# Mutating a nanobody at its interface with a MazG domain

The target is the NTP pyrophosphohydrolase MazG putative catalytic core domain-containing protein from Clostridia.

Target sequence: MDKKSQEFKNLIYDLANGSLDLAHFPVAESKYVENEYEEGKLCSNLYSEMRDAYDRICTRLGKSDQEDRDVEIIINNLLDIGKYLSMKMYDYGYLFSTNKI

Starting nanobody, numbered sequentially along the chain: QVQLVETGGGLVQAGGSLRLSCVASGGTSIINAMGWFRQAPGKERDFVAGIIWSSGIKYYQDSVKGRFTISRDNAKNTVYLQMNSLKPEDTAVYYCKAVLYDRFGPVPEEYVWGRGTLVTVSS

All structures and binding outcomes here are computed predictions, and none has been measured.

## The rim of the interface

Trial 1 makes I30R+Y111E in the starting nanobody, the current lead. Ile30 in CDR1 has no stable contact with the target, and Tyr111 in CDR3 only grazes target Asp21. Computed binding is essentially unchanged, so neither mutation is kept. The nanobody shifts and trades contacts elsewhere, but neither new side chain engages the target, which may explain the tolerance.

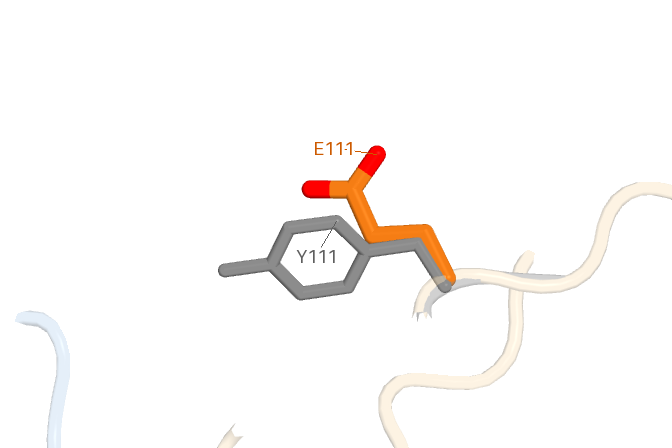
Y111E, with the old binder overlaid on the new pose, the old side chain gray and the new one orange; target residues, blue in close-ups, are too distant to appear. Here and below, any dashes link polar atoms that lie close in one sampled model; some don't hold up in repeat predictions, and the text doesn't count them.

Trial 2, P108T+Y111H, changes Tyr111 together with Pro108, which brushes target Asn17 and Gly18. The variant is expected to be a weaker binder and is dropped. The model cannot place it reliably on the target. Since position 111 tolerated glutamate, suspicion falls on losing the proline, whose ring restricts the backbone and may shape CDR3.

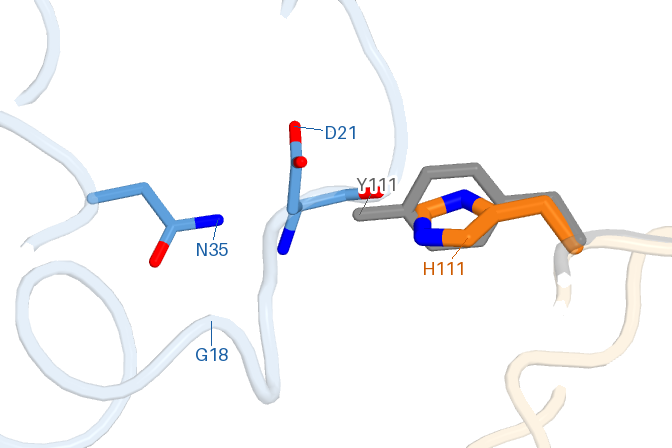
Y111H, overlaid on the earlier pose, with target Gly18, Asp21 and Asn35.

Trial 3 puts hydrophobic residues at the same lightly touching positions, with P108F+Y111V. Computed binding goes down, and the current lead stands. No dependable pose emerges. Similar results with threonine and phenylalanine suggest that proline's geometry matters, although neither trial isolates it.

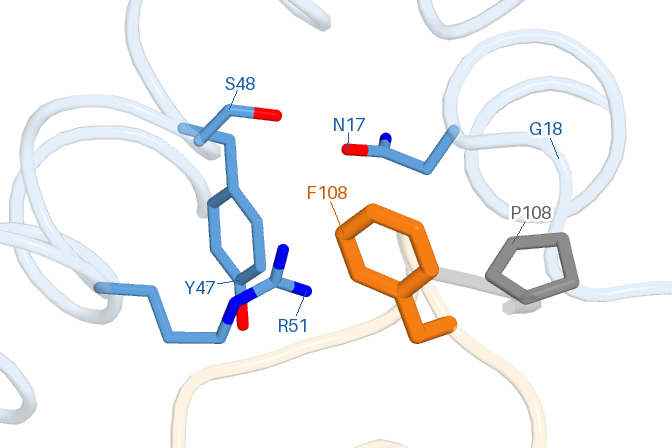
P108F with target Asn17, Gly18, Tyr47 and Arg51.

## CDR3 and the helices around target Tyr47

Trial 4 is V107S+E109G. The binder's Val107 rests against target Tyr37 and Tyr47, while Glu109 forms a salt bridge with target Arg51. By the model, the variant is about as likely to bind as the current lead, and it is not adopted. Ser107 keeps both tyrosine contacts and adds a hydrogen bond to Tyr47, while Gly109 has no lasting contact. Either the salt bridge contributes little or the new bond offsets its loss.

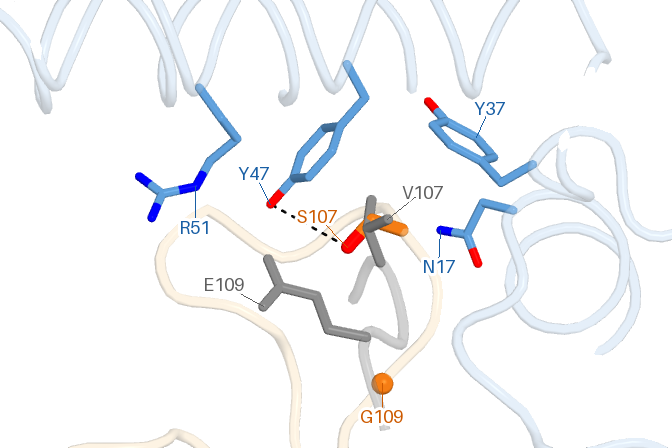
V107S+E109G with target Tyr37, Tyr47 and Arg51.

Trial 5 tries I52S+F104P. Ile52 in CDR2 lies against target Asp14 and Leu20, and Phe104 sits among target Met50, Arg51, Tyr54, Glu72 and Ile75. The pair is predicted to destabilize the complex and is discarded. The pose is too uncertain to read, but both mutations remove hydrophobic bulk, and proline may also distort CDR3.

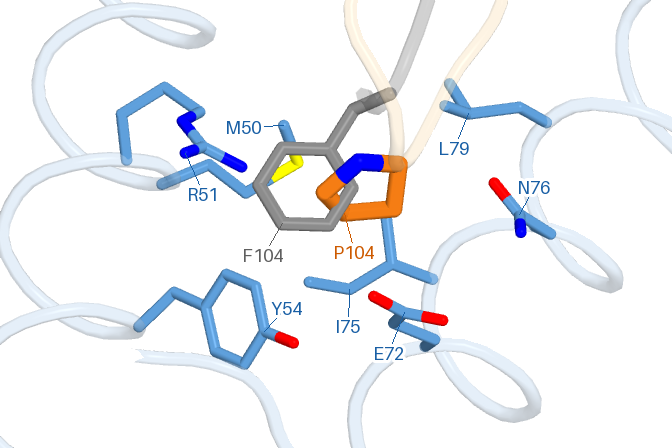
F104P with target Met50, Arg51, Tyr54, Glu72 and Ile75.

Trial 6, R103V+F104E, replaces that phenylalanine along with Arg103, which contacts target Tyr54 and hydrogen-bonds to the backbone of target Gln66. The model finds this variant less likely to bind, so it is set aside. It has no trustworthy placement. Putting a charge among largely hydrophobic neighbors is plausibly costly, as is losing the arginine's contacts.

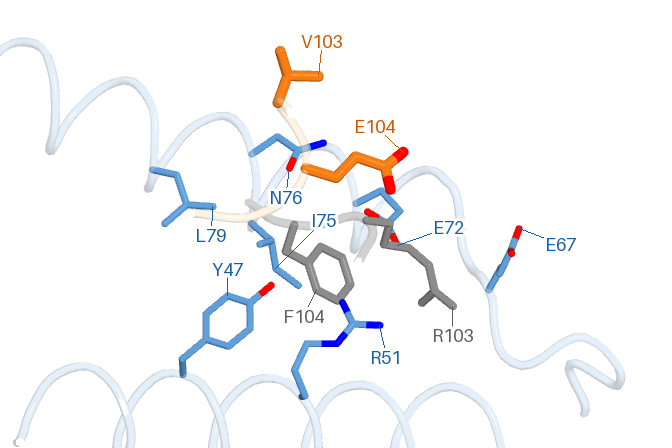
R103V+F104E with target Tyr47, Arg51, Glu72 and Ile75.

## The target loop around Phe25

Trial 7 introduces V99W+G105A in CDR3. Val99 touches target Leu22, and Gly105 only skims target Tyr47. Computed binding goes up sharply, and this design becomes the current lead.

In a shifted pose, Trp99 lies against target Asp21, His24 and Phe25 and hydrogen-bonds to Asp21. Ala105 meets target Tyr37 and Tyr47, while the binder's Ala33 and Phe47 gain contacts with target Phe25 and His24, respectively. Tryptophan seems well suited to this loop, offering a broad face to the aromatic rings and an NH that can donate a hydrogen bond. Its share of the gain cannot be separated from alanine's.

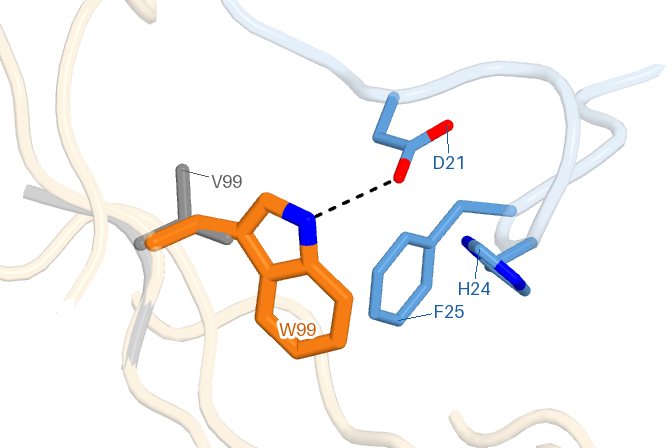
V99W, with the old binder overlaid on the new pose, beside target Asp21, His24 and Phe25.

Trial 8 makes I51P+Y101F. The binder's Ile51 scarcely reaches target Phe25, whereas Tyr101 hydrogen-bonds to target Asp14 and touches Ser19. A much weaker binder is expected, and both mutations are rejected. With no reliable pose, the cause is open. Phenylalanine lacks tyrosine's hydroxyl, and proline, having no backbone NH, may disrupt the strand leading into CDR2.

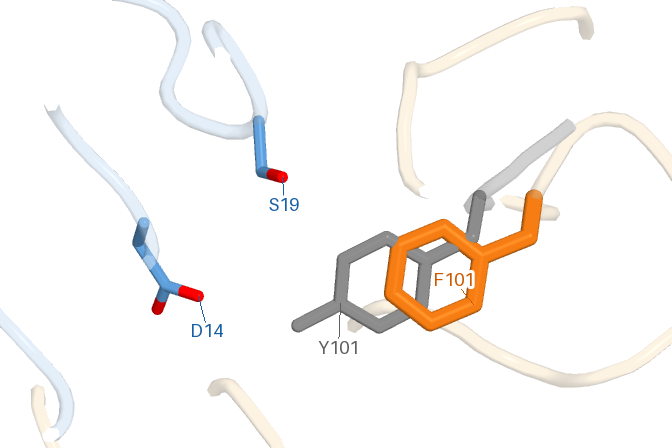
Y101F with target Asp14 and Ser19.

Trial 9, W99A+P108I, removes the tryptophan facing target Asp21, His24 and Phe25, and the proline that now rests on target Gly18 and Ser19. Computed binding drops steeply, leaving the current lead in place. The model settles on no clear pose. Alanine cannot cover the surface that tryptophan does, and losing the proline may compound the damage.

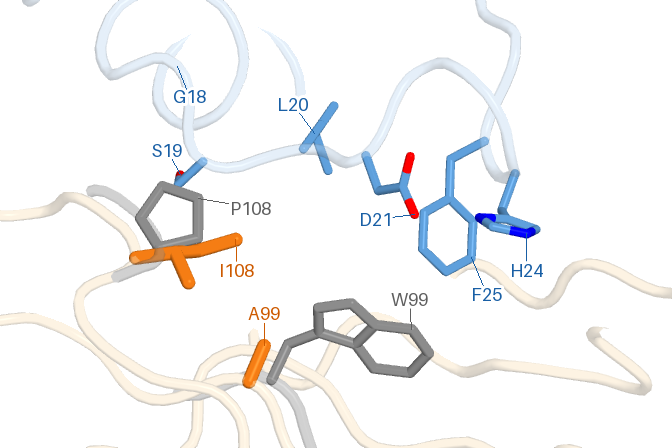
W99A+P108I with target Gly18, Ser19, Asp21, His24 and Phe25.

## The helices facing CDR2 and CDR3

Trial 10 is I57L+F104M. Ile57 in CDR2 contacts target Met1 and Leu11, and Phe104 contacts target Met50, Arg51, Tyr54 and Ile75. Together the mutations are predicted to stabilize the complex, and both join the current lead.

Leu57 keeps the same partners, while Met104 retains Tyr54 and Ile75. The binder's Arg103 gains a salt bridge to target Asp80, packing against Leu79 and a hydrogen bond from its own backbone to Tyr47. Meanwhile, binder Tyr101 and Asp102 lose their hydrogen bonds to target Asp14 and Tyr47, respectively. Flexible yet still hydrophobic, methionine may let CDR3 settle differently, though leucine could also contribute.

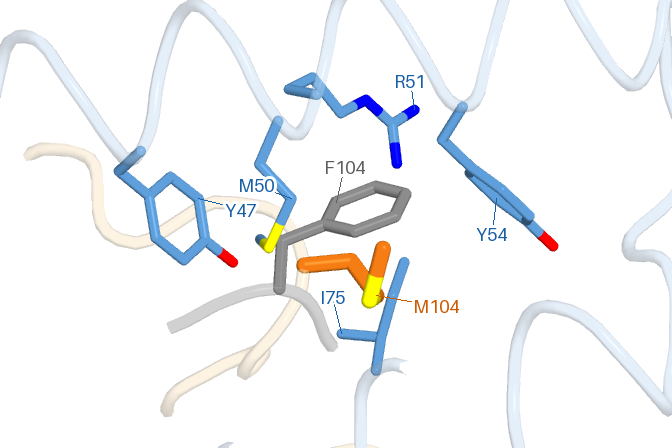
F104M with target Met50, Arg51, Tyr54 and Ile75.

Trial 11 places I52R+S54R in CDR2. Ile52 now sits against target Leu20 and Phe25. Ser54 touches target Asn10, bonds to it through the serine backbone, and also hydrogen-bonds to target Asp14. By the model, the variant is far less likely to bind, and it is not kept. Arg52 gains a salt bridge to Asp14, but Arg54 has no stable partner, and binder Leu57 leaves target Met1 and Leu11. The long side chains probably spoil a close fit that the salt bridge cannot repay.

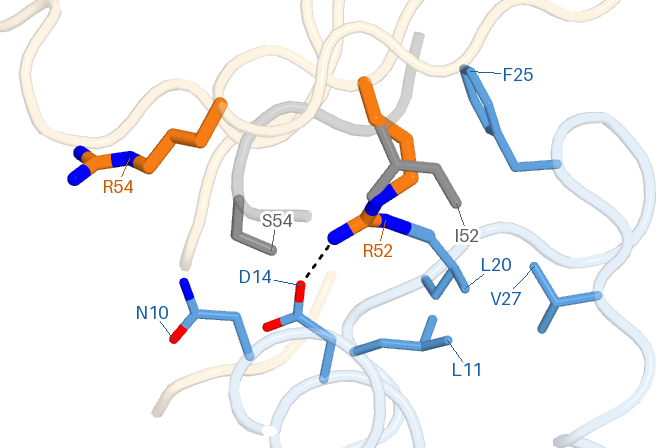
I52R+S54R with target Asn10, Asp14, Leu20 and Phe25.

## CDR1, CDR2 and the target's N-terminal region

Trial 12 combines G50K+D102T. The binder's Gly50 makes only glancing contact with target Phe25, as Asp102 does with target Tyr47. The pair is predicted to destabilize the complex severely and is dropped. No credible pose is available to explain this. One possibility is that glycine leaves room for Phe25 that lysine would take up.

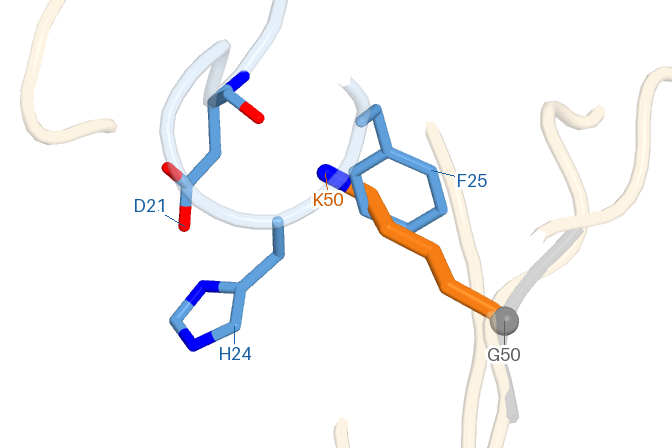
G50K, overlaid on the earlier pose, with target Asp21, His24 and Phe25.

Trial 13, N32Q+G50S, changes that glycine along with Asn32, which hydrogen-bonds to the backbone of target Ser19. Computed binding goes down by a wide margin, so the current lead stays. Gln32 bonds to the backbone of target Ser19 and Asp21 and touches Leu20, while Ser50 still only grazes Phe25. However, binder Trp99 loses its bond to Asp21, and framework Phe37 and Phe47 lose target His24. Slightly larger side chains may nudge the target loop away from these aromatic partners.

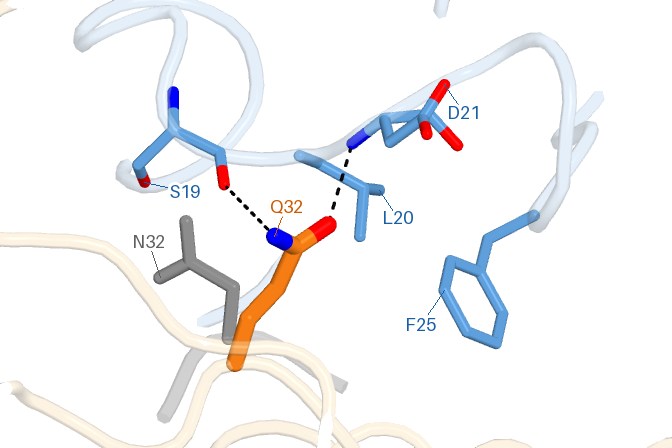
N32Q with target Ser19, Leu20, Asp21 and Phe25.

Trial 14 makes S54D+L57E, replacing the serine bonded to target Asn10 and Asp14 and the leucine against target Met1 and Leu11. This variant is expected to be a weaker binder and is passed over. Asp54 still touches Asn10 but loses the hydrogen bonds and sits near Asp14. Glu57 keeps Met1, loses Leu11 and approaches target Glu29. Repulsion between like charges probably adds to the cost of the lost contacts.

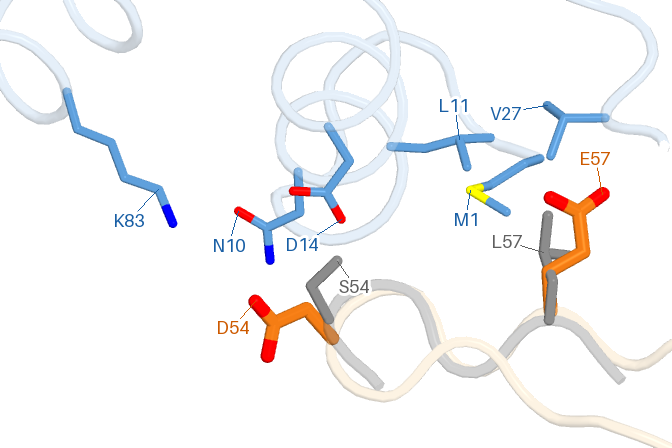
S54D+L57E with target Met1, Asn10, Leu11 and Asp14.

Trial 15 tests A33V+I51V. The binder's Ala33 lies against target Phe25, which Ile51 just brushes. The model rates the variant much less likely to bind, and neither mutation is retained. Both valines keep those contacts, so the local picture does not explain the large drop. The effect may be indirect: despite some new packing elsewhere, binder Trp99 loses target His24, and Arg103 loses its bond to target Tyr47 and its contact with Leu79.

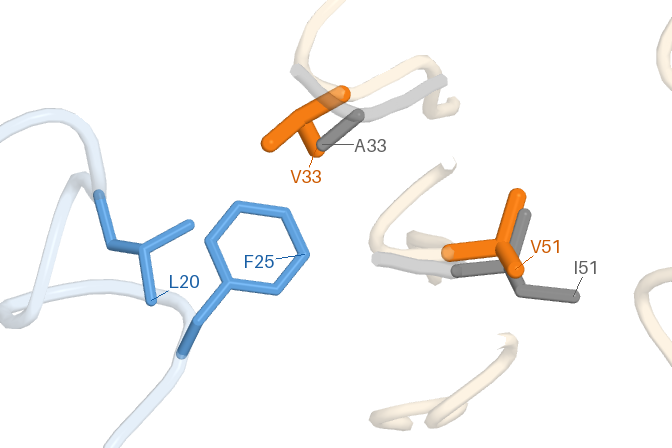
A33V+I51V with target Leu20 and Phe25.

Trial 16 is S54W+A105V. Ser54 bonds to target Asn10 and Asp14, and the backbone of Ala105 now bonds to target Tyr47. Computed binding goes down, and the current lead is unchanged. Trp54 preserves the Asn10 contacts but loses the bond to Asp14, while Val105 has no persistent target contact. Either loss could be responsible, and both sites may suit smaller side chains.

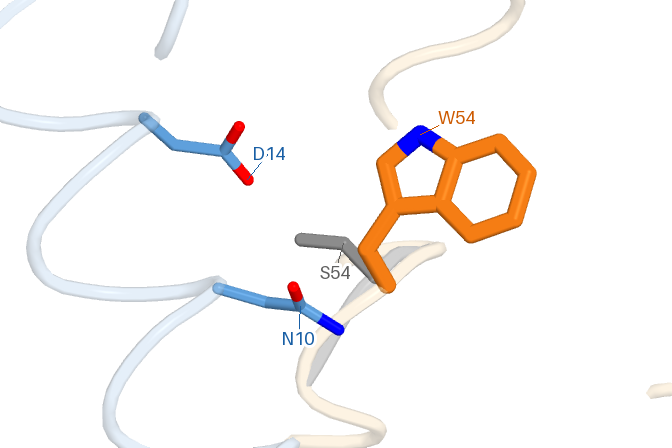
S54W with target Asn10 and Asp14.

## The whole interface

The best design overall comes from trial 10 and carries I57L+V99W+F104M+G105A. It is expected to be a much stronger binder than the starting nanobody, although confidence in its predicted interface is moderate.

Final sequence: QVQLVETGGGLVQAGGSLRLSCVASGGTSIINAMGWFRQAPGKERDFVAGIIWSSGLKYYQDSVKGRFTISRDNAKNTVYLQMNSLKPEDTAVYYCKAWLYDRMAPVPEEYVWGRGTLVTVSS

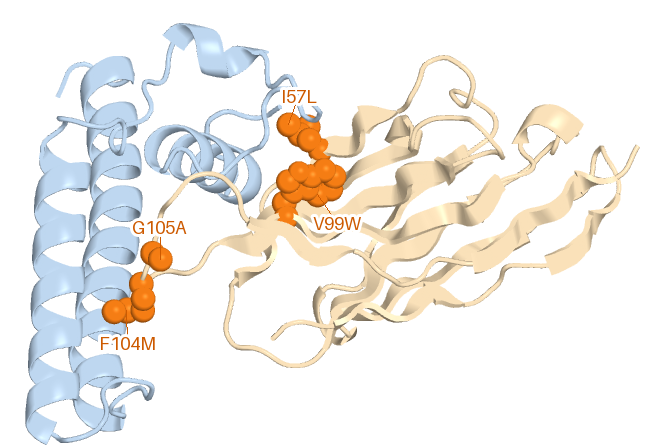
The final complex, with the target pale blue, the binder pale orange and side chains that differ from the start as orange spheres.

At the target loop containing Asp21, His24 and Phe25, the predictions favor a broad aromatic surface: tryptophan at binder position 99, supported by Phe37, Phe47 and Tyr59. Nearby, they favor retaining the binder's compact Asn32, Ala33 and Gly50 and hydrophobic Ile51 and Ile52. Along the target helix bearing Asn10, Leu11 and Asp14, they prefer a small hydrogen-bonding serine at binder position 54 and an aliphatic residue such as leucine at 57.

In CDR3, the favored arrangement has Arg103 paired with target Asp80, hydrophobic Met104 against target Tyr54 and Ile75, small Ala105 beside target Tyr47, and Pro108 retained.

The predictions argue against charges at binder positions 52, 54, 57 and 104, extra bulk at 32, 33, 50 and 54, and proline at 51 or 104. Because every trial pairs its mutations, these preferences for individual positions remain inferences.